# Side-chain changes in a minibinder against a bacterial DUF177 protein

Target, a bacterial DUF177 domain-containing protein: MTDLKFNLAQLLREEMGSRRDYEFTEQALPLDEQLMLREVRGTVRFTRTASGVWANAKAQGVVRIMCVRSLEEFDYPVEVAFADQFHAVVDIFTGGGLPQPTEDDPFLLNELHMADIGEALREYTLLALPLNPVSPAYRDQPVSYTVQSEGLEDDDEVMEVAPERSAEQDGGEPDVQALKAWAERHNRRSGRS

Starting design, a 63-residue minibinder: SEEERRREKALTQRYELGGEEFEVTFLADSRRELLELRRDFQEFYDRLQAQYEAREAARRAAQ

A model of the two together, with the target as the first chain:
Amino acid sequence: MTDLKFNLAQLLREEMGSRRDYEFTEQALPLDEQLMLREVRGTVRFTRTASGVWANAKAQGVVRIMCVRSLEEFDYPVEVAFADQFHAVVDIFTGGGLPQPTEDDPFLLNELHMADIGEALREYTLLALPLNPVSPAYRDQPVSYTVQSEGLEDDDEVMEVAPERSAEQDGGEPDVQALKAWAERHNRRSGRS
Amino acid sequence: SEEERRREKALTQRYELGGEEFEVTFLADSRRELLELRRDFQEFYDRLQAQYEAREAARRAAQ
């Protein structure tokens, strides 16, 4: 059994941008009252920030889940990648309390400067589970899209992403083109700044 | 200046539609916004998946 908590006191004493890389394993990580991520293995990179550390993590494991249609349980392989902030609560140099972060439901280091990756992994894994599990038929060279939040305020999240575009053009994937257009529209909204 | 390079929270997921596999990375300032982005994308994706399945069913019925 491997502890998913990391002591970052040394990293917090270093300058902005300093990094620590860790590997981790865990036989079982409860996700909620019913689901458990098993055979967990992954990596995390912590980067020193002004308010604590930034975590970039990747993990994989297996969740036993039931297909709604067949009622058969099966092992669903999970791959999750996420990035989030862990805020310090105690100043490493003075021992004094630090301002409470204003964001909703933040991840926090504890008073001993430990980061609990298990907490973050649980939340991001649950967020990443599919409603309808799909067989991984193709693995090589997936196309990647980036979607950012700035486009949520108004406008063209309307499903009208697929205009009159001809299904005709024998493009065997008109639906893929609509997905690409949706993602590019939201990506253009991204503050690449 | 410690804040000058703002970081965004991220979640990367894989999707499959019509045999094509792709990844989407959601970026937002909060996990709540990540969830909303993923939910909005998922609703759109589910509609496309349903349209694909309907076309496949119609094609089989015509055979």

In the starting complex, the binder's first strand ran alongside a target strand, with binder A10 and T12 making backbone hydrogen bonds to target A83 and A81. Basic binder side chains met the target's acidic E79, D84, E103, D105 and E123. The binder's long second helix, helped by its strands, covered two hydrophobic patches on target helices, one at Y124 and L127 and the other at L179 and W182.

All structures and binding outcomes here were predicted by computer, and none was measured in an experiment.

## Trial 1: E2K

The change reversed a charge in the binder's first helix, where E2 had no lasting contact with the target. Predicted binding was essentially unchanged. K2 found no partner either, which probably explains why the sign of the charge mattered so little. The starting design remained the best design so far.

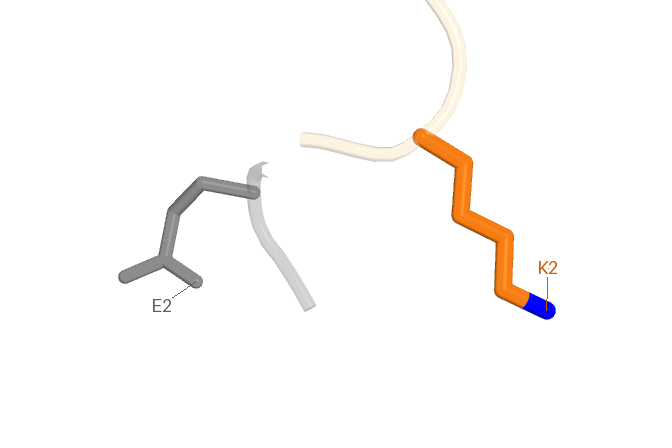
E2K with the old binder laid onto the new pose, the old side chain gray and the new one orange; target residues, blue in close-ups, are too distant to appear. These views use one predicted model apiece and draw its polar contacts as dashes; the text counts only contacts that most of the models share.

## Trial 2: A28S

Binder A28, on the second strand, did not engage the target, and serine added a hydroxyl to its small side chain. The result was neither a predicted gain nor a loss. S28 formed no stable contact, so the hydroxyl apparently added nothing to the interface. Alanine was kept.

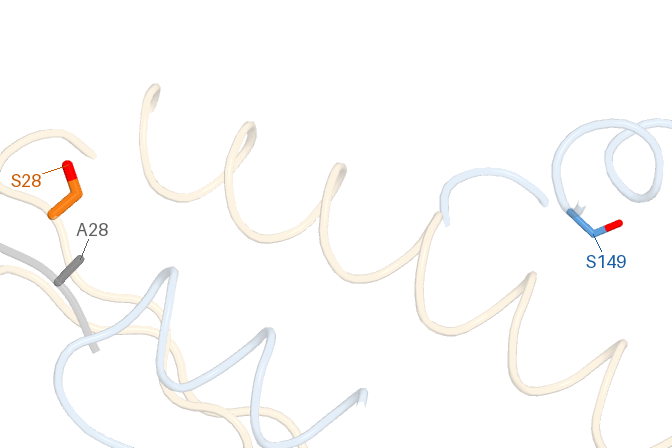
A28S, shown with target S149.

## Trial 3: E20I

On the binder's second strand, E20 sat close to the like charge of target E173. Replacing it with isoleucine left the prediction about level, and the change was not carried forward.

I20 packed against target G172 and V176, the pose shifted, and binder E4 gained a hydrogen bond to the backbone of target S51. Trading charge repulsion for packing often helps, but the repulsion may have been mild here, since E173 lay in a loop that could move aside.

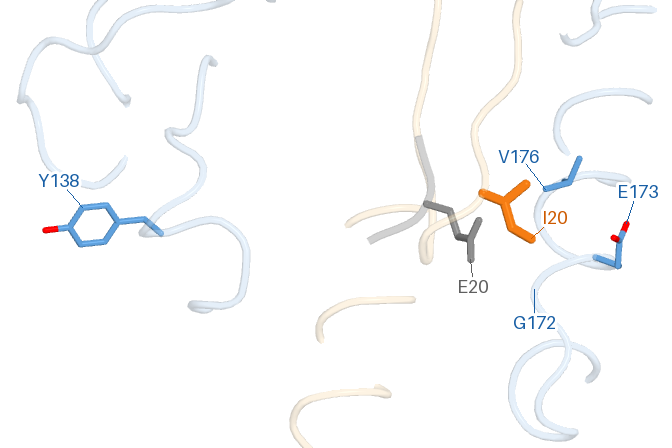
E20I among target Y138, G172, E173 and V176.

## Trial 4: F22W

Binder F22, also on the second strand, rested against target L179, and tryptophan enlarged its ring. This made no appreciable difference to predicted binding.

In a shifted pose, W22 kept L179 and also reached target V143, V176 and K180. Binder E21 paired its backbone with target V143, and binder L48 met target A178. The longer list of contacts did not explain the flat result. Phenylalanine stayed.

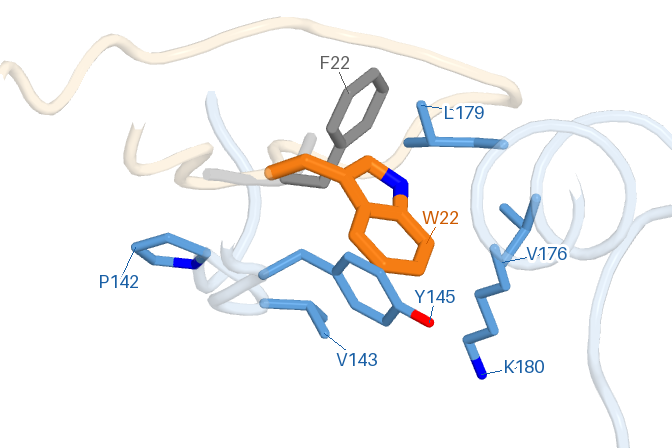
F22W with target P142, V143, Y145, V176, L179 and K180.

## Trial 5: E36M and Y45V

Both changes fell in the binder's second helix, where E36 had no regular partner and Y45 packed against target L179. The pair produced a predicted loss and was dropped.

Neither M36 nor V45 held a contact with the target, and the pose moved. Valine was probably too short to cover L179, and its branched side chain is a poor fit for helices. A cost from E36M could not be excluded.

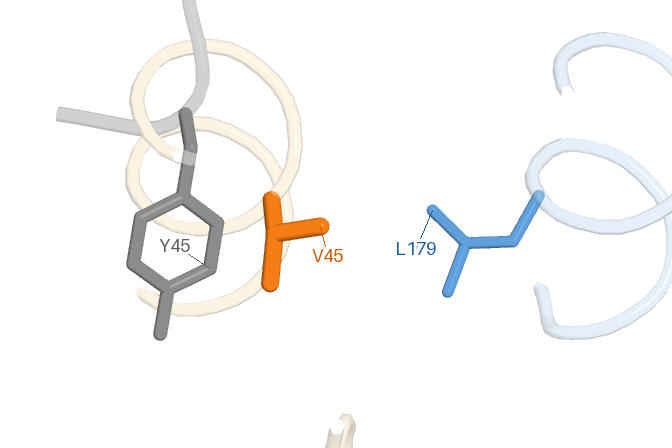
Y45V beside target L179.

## Trial 6: E20R and E23K

Two glutamates on the binder's second strand became basic: E20, near target E173, and E23, which had no persistent contact. Predicted binding held about steady, so neither change was kept.

R20 only grazed E173, without forming a salt bridge. In the altered pose, K23 paired its backbone with target Y145, binder E4 engaged target A50 and the backbone of S51, and binder L48 reached target A178. As with E20I, removing the like charge appeared to be worth little.

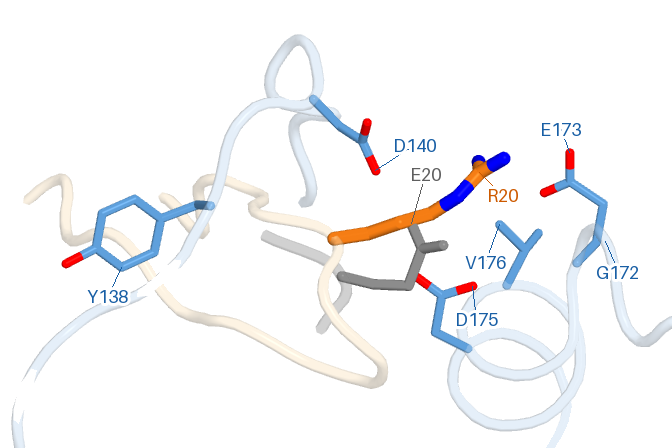
E20R with target Y138, D140, G172, E173, D175 and V176.

## Trial 7: E23W

This trial placed tryptophan at binder position 23, where glutamate had no settled target contact. A large predicted loss followed, and the change was discarded.

The variant could not be placed on the target with confidence, leaving no contacts to interpret. Since lysine had been tolerated alongside E20R, the position may prefer a flexible, polar side chain to a bulky hydrophobic one.

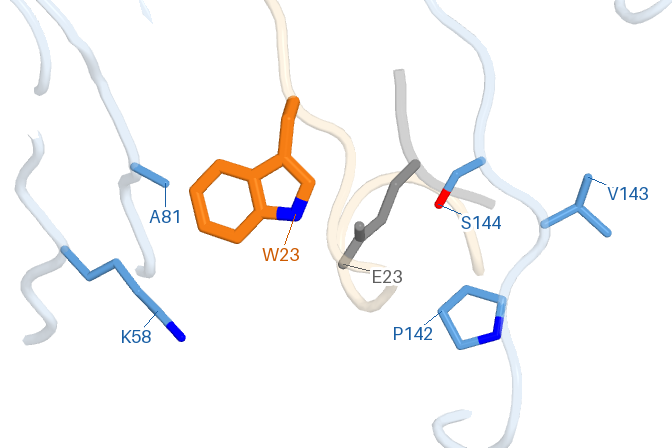
E23W laid onto the earlier design's pose, with target K58, A81, P142, V143 and S144.

## Trial 8: T12R and E23I

Binder T12, whose backbone paired with target A81, became arginine, while the unengaged binder E23 became isoleucine. Together they gave a large predicted loss, and the starting design still stood.

No reliable pose emerged. Threonine favors strands, so its removal may have disturbed the pairing with the target. Alternatively, a hydrophobic residue at position 23 may again have been the problem. The trial did not separate these possibilities.

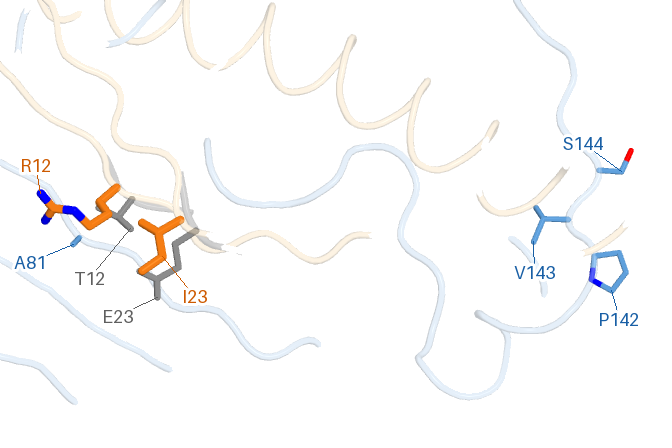
E23I and T12R, with target A81, P142, V143 and S144.

## Trial 9: E8R and R38K

Binder E8, in the loop before the first strand, lightly brushed target W54 and A83. Binder R38, in the second helix, donated hydrogen bonds to the backbone of target L127 and L129. Changing them to arginine and lysine, respectively, brought a predicted gain, and this variant became the best design so far.

The pose shifted, and R8 hydrogen-bonded to target Q148 and S149, while K38 retained the bond to L127. Binder E4 now packed against target T49 and A50 and hydrogen-bonded to T49. Arginine's reach and positive charge may have suited position 8 near an acid-rich site, but neither change was tested alone, so the credit belonged to the pair.

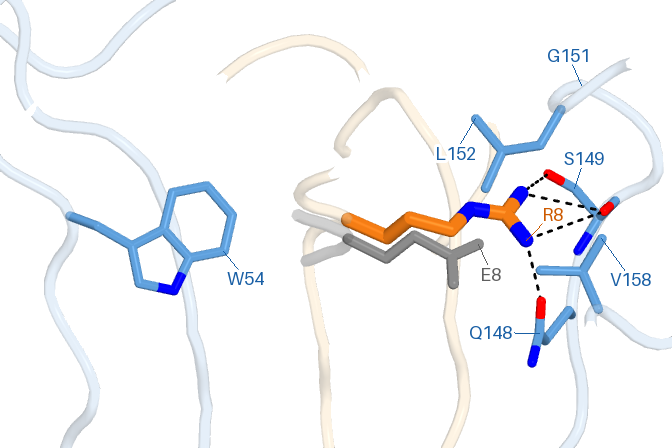
E8R with target W54, Q148, S149, G151, L152 and V158.

## Trial 10: E33H

In the binder's second helix, E33 made only glancing contact with target S149. With histidine there, the prediction roughly matched the best design so far. The pose moved and H33 had no consistent partner, suggesting a position peripheral to the interface. Glutamate was retained.

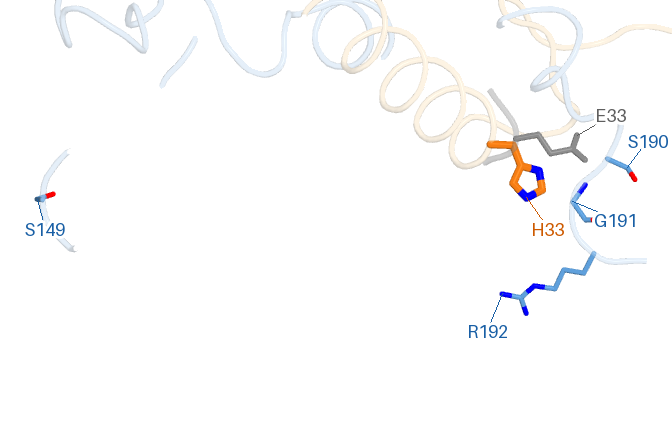
E33H with target S149, S190, G191 and R192.

## Trial 11: G19W and Q49I

Binder G19, in the turn between the strands, skimmed target Y138, and binder Q49, in the second helix, just reached target R69. Making both hydrophobic caused a large predicted loss, and neither change was kept.

The complex was too uncertain to show new contacts. Glycine allows turn geometries that other residues resist, so tryptophan may have strained the binder's hairpin, although Q49I could also have contributed.

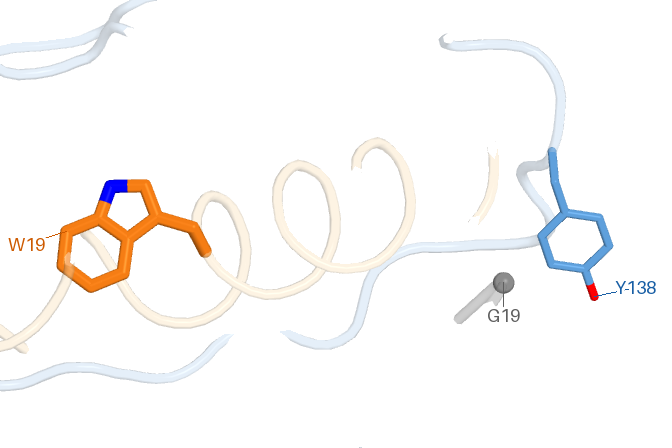
G19W laid onto the earlier design's pose, beside target Y138.

## Trial 12: F44L

From the second helix, binder F44 packed against target A178, L179 and W182. Substituting the smaller leucine yielded a predicted gain, and F44L joined E8R and R38K in the best design so far.

L44 kept L179 and W182 but gave up A178 as the pose adjusted. Leucine may have let the binder and target helices settle together more comfortably than the rigid ring did. Fit seemed to matter more than the number of neighbors touched.

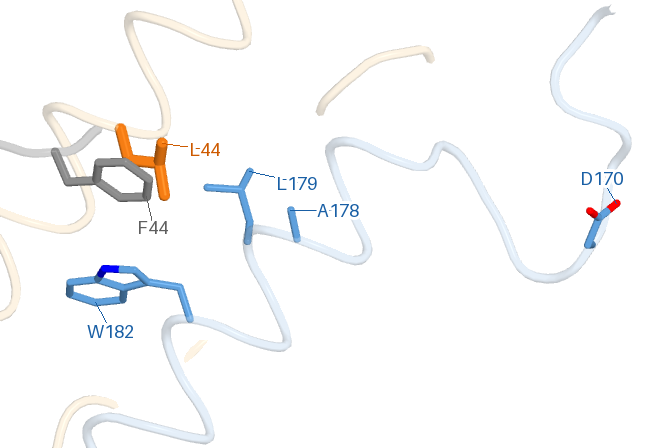
F44L with target D170, A178, L179 and W182.

## Trial 13: E20R and L48A

By this stage, binder E20 hydrogen-bonded to the backbone of target E173, lay against V176 and formed a salt bridge with K180. Binder L48, in the second helix, covered target D175 and L179. Reversing the charge of one and shortening the other gave no clear predicted gain or loss, and the pair was not adopted.

R20 held no contact, and A48 scarcely reached D175 and L179. In the shifted pose, binder L11 also left target L127, and binder F22 left target L179. These losses did not account for the level outcome, though the remaining interface may have been enough to absorb them.

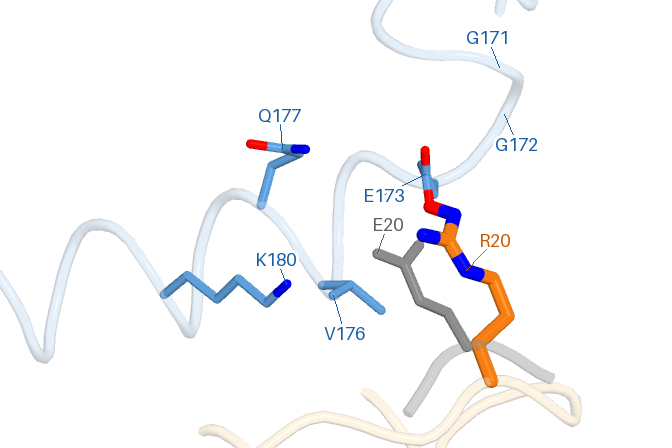
E20R with target G171, G172, E173, V176, Q177 and K180.

## Trial 14: R31I

Binder R31, early in the second helix, formed salt bridges with target D84 and D105, bonded to the D105 backbone, and leaned on F107 and Y124. Predicted binding came out about the same with isoleucine, so arginine stayed.

I31 packed against target Y124 and L127, and binder L34 also reached L127. The polar contacts of position 31 disappeared, as did a salt bridge from binder R32 to target D104. At this border between acidic and hydrophobic surfaces, extra packing plausibly offset the lost charge pairs.

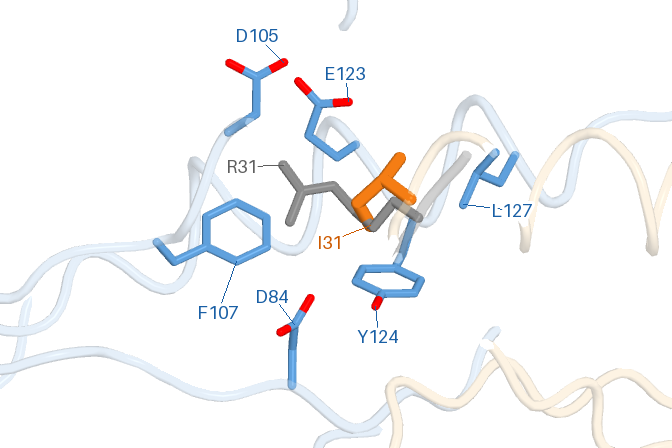
R31I with target D84, D105, F107, E123, Y124 and L127.

## Trial 15: R14K

On the binder's first strand, R14 formed a salt bridge with target E79. Lysine preserved the charge on a shorter side chain. The outcome was a predicted gain, and R14K was added to the best design so far.

K14 kept the salt bridge and also packed against E79. Elsewhere, binder K38 lost a hydrogen bond that it had by then formed to the backbone of target L129. Lysine's length may have better matched the spacing between the paired strands.

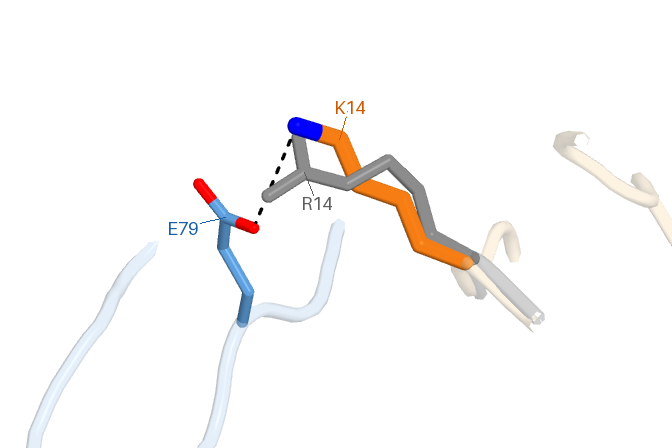
R14K beside target E79.

## Trial 16: R8H and L44M

Binder R8 now hydrogen-bonded to the backbone of target N187, and binder L44 sat against target L179 and W182. Histidine and methionine at these positions led to a predicted loss, and both were set aside.

H8 packed against target R188 in place of the bond to N187, while M44 touched the same residues as leucine had. Binder K14 lost its packing against target E79, and binder E20 lost its bond to the backbone of target E173. The shorter, mostly neutral histidine may have been a poor substitute for arginine, or the more flexible methionine may have fitted less well.

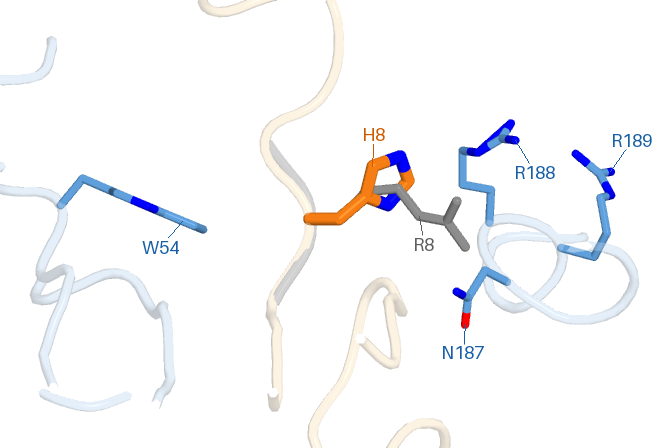
R8H with target W54, N187, R188 and R189.

## The final design

The best design overall came from trial 15: SEEERRRRKALTQKYELGGEEFEVTFLADSRRELLELKRDFQELYDRLQAQYEAREAARRAAQ

It carried E8R, R14K, R38K and F44L. Together these amounted to a large predicted gain over the start, with a confidently modelled interface.

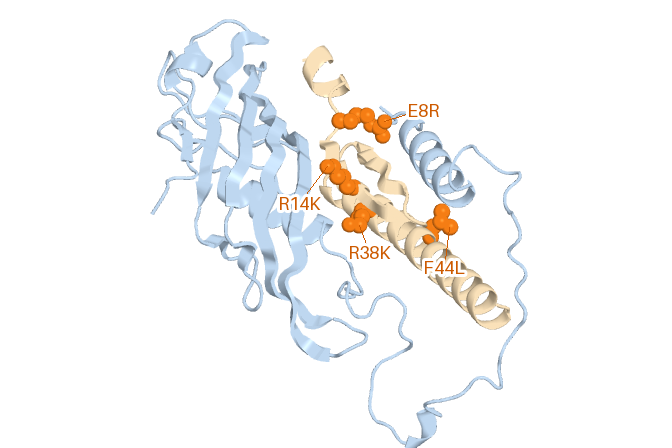
The whole final complex, with the target pale blue, the binder pale orange and the side chains that differ from the start as orange spheres.

## What this target wants from a binder

The predictions favored a binder strand paired with target A81 and A83 through positions 12 and 10, flanked by positive charges. Binder K9 met target D84 and E103, and at position 14 lysine was preferred to arginine opposite target E79. Arginine at binder position 8 and lysine at 38 were favored as a pair, both ending up bonded to the target's backbone.

The favored designs also covered both hydrophobic patches. Binder L11, L34 and L35 lay over target Y124 and L127, where position 31 accepted either arginine or isoleucine. Binder F22, F41, L44, Y45 and L48 gathered around target L179, with F41 and L44 also reaching W182. Leucine was preferred to phenylalanine at 44, and a larger ring at 22 added no predicted benefit. The changes tried at binder positions 2, 20, 28, 33 and 48 made little difference.

The predictions argued most directly against tryptophan at binder position 23. They also strongly disfavored T12R with E23I and G19W with Q49I, and less severely E36M with Y45V and R8H with L44M. Because those came in pairs, the cautious reading is to keep threonine in the pairing strand, glycine in the turn, a polar residue at 23 and a side chain at 45 large enough to reach target L179.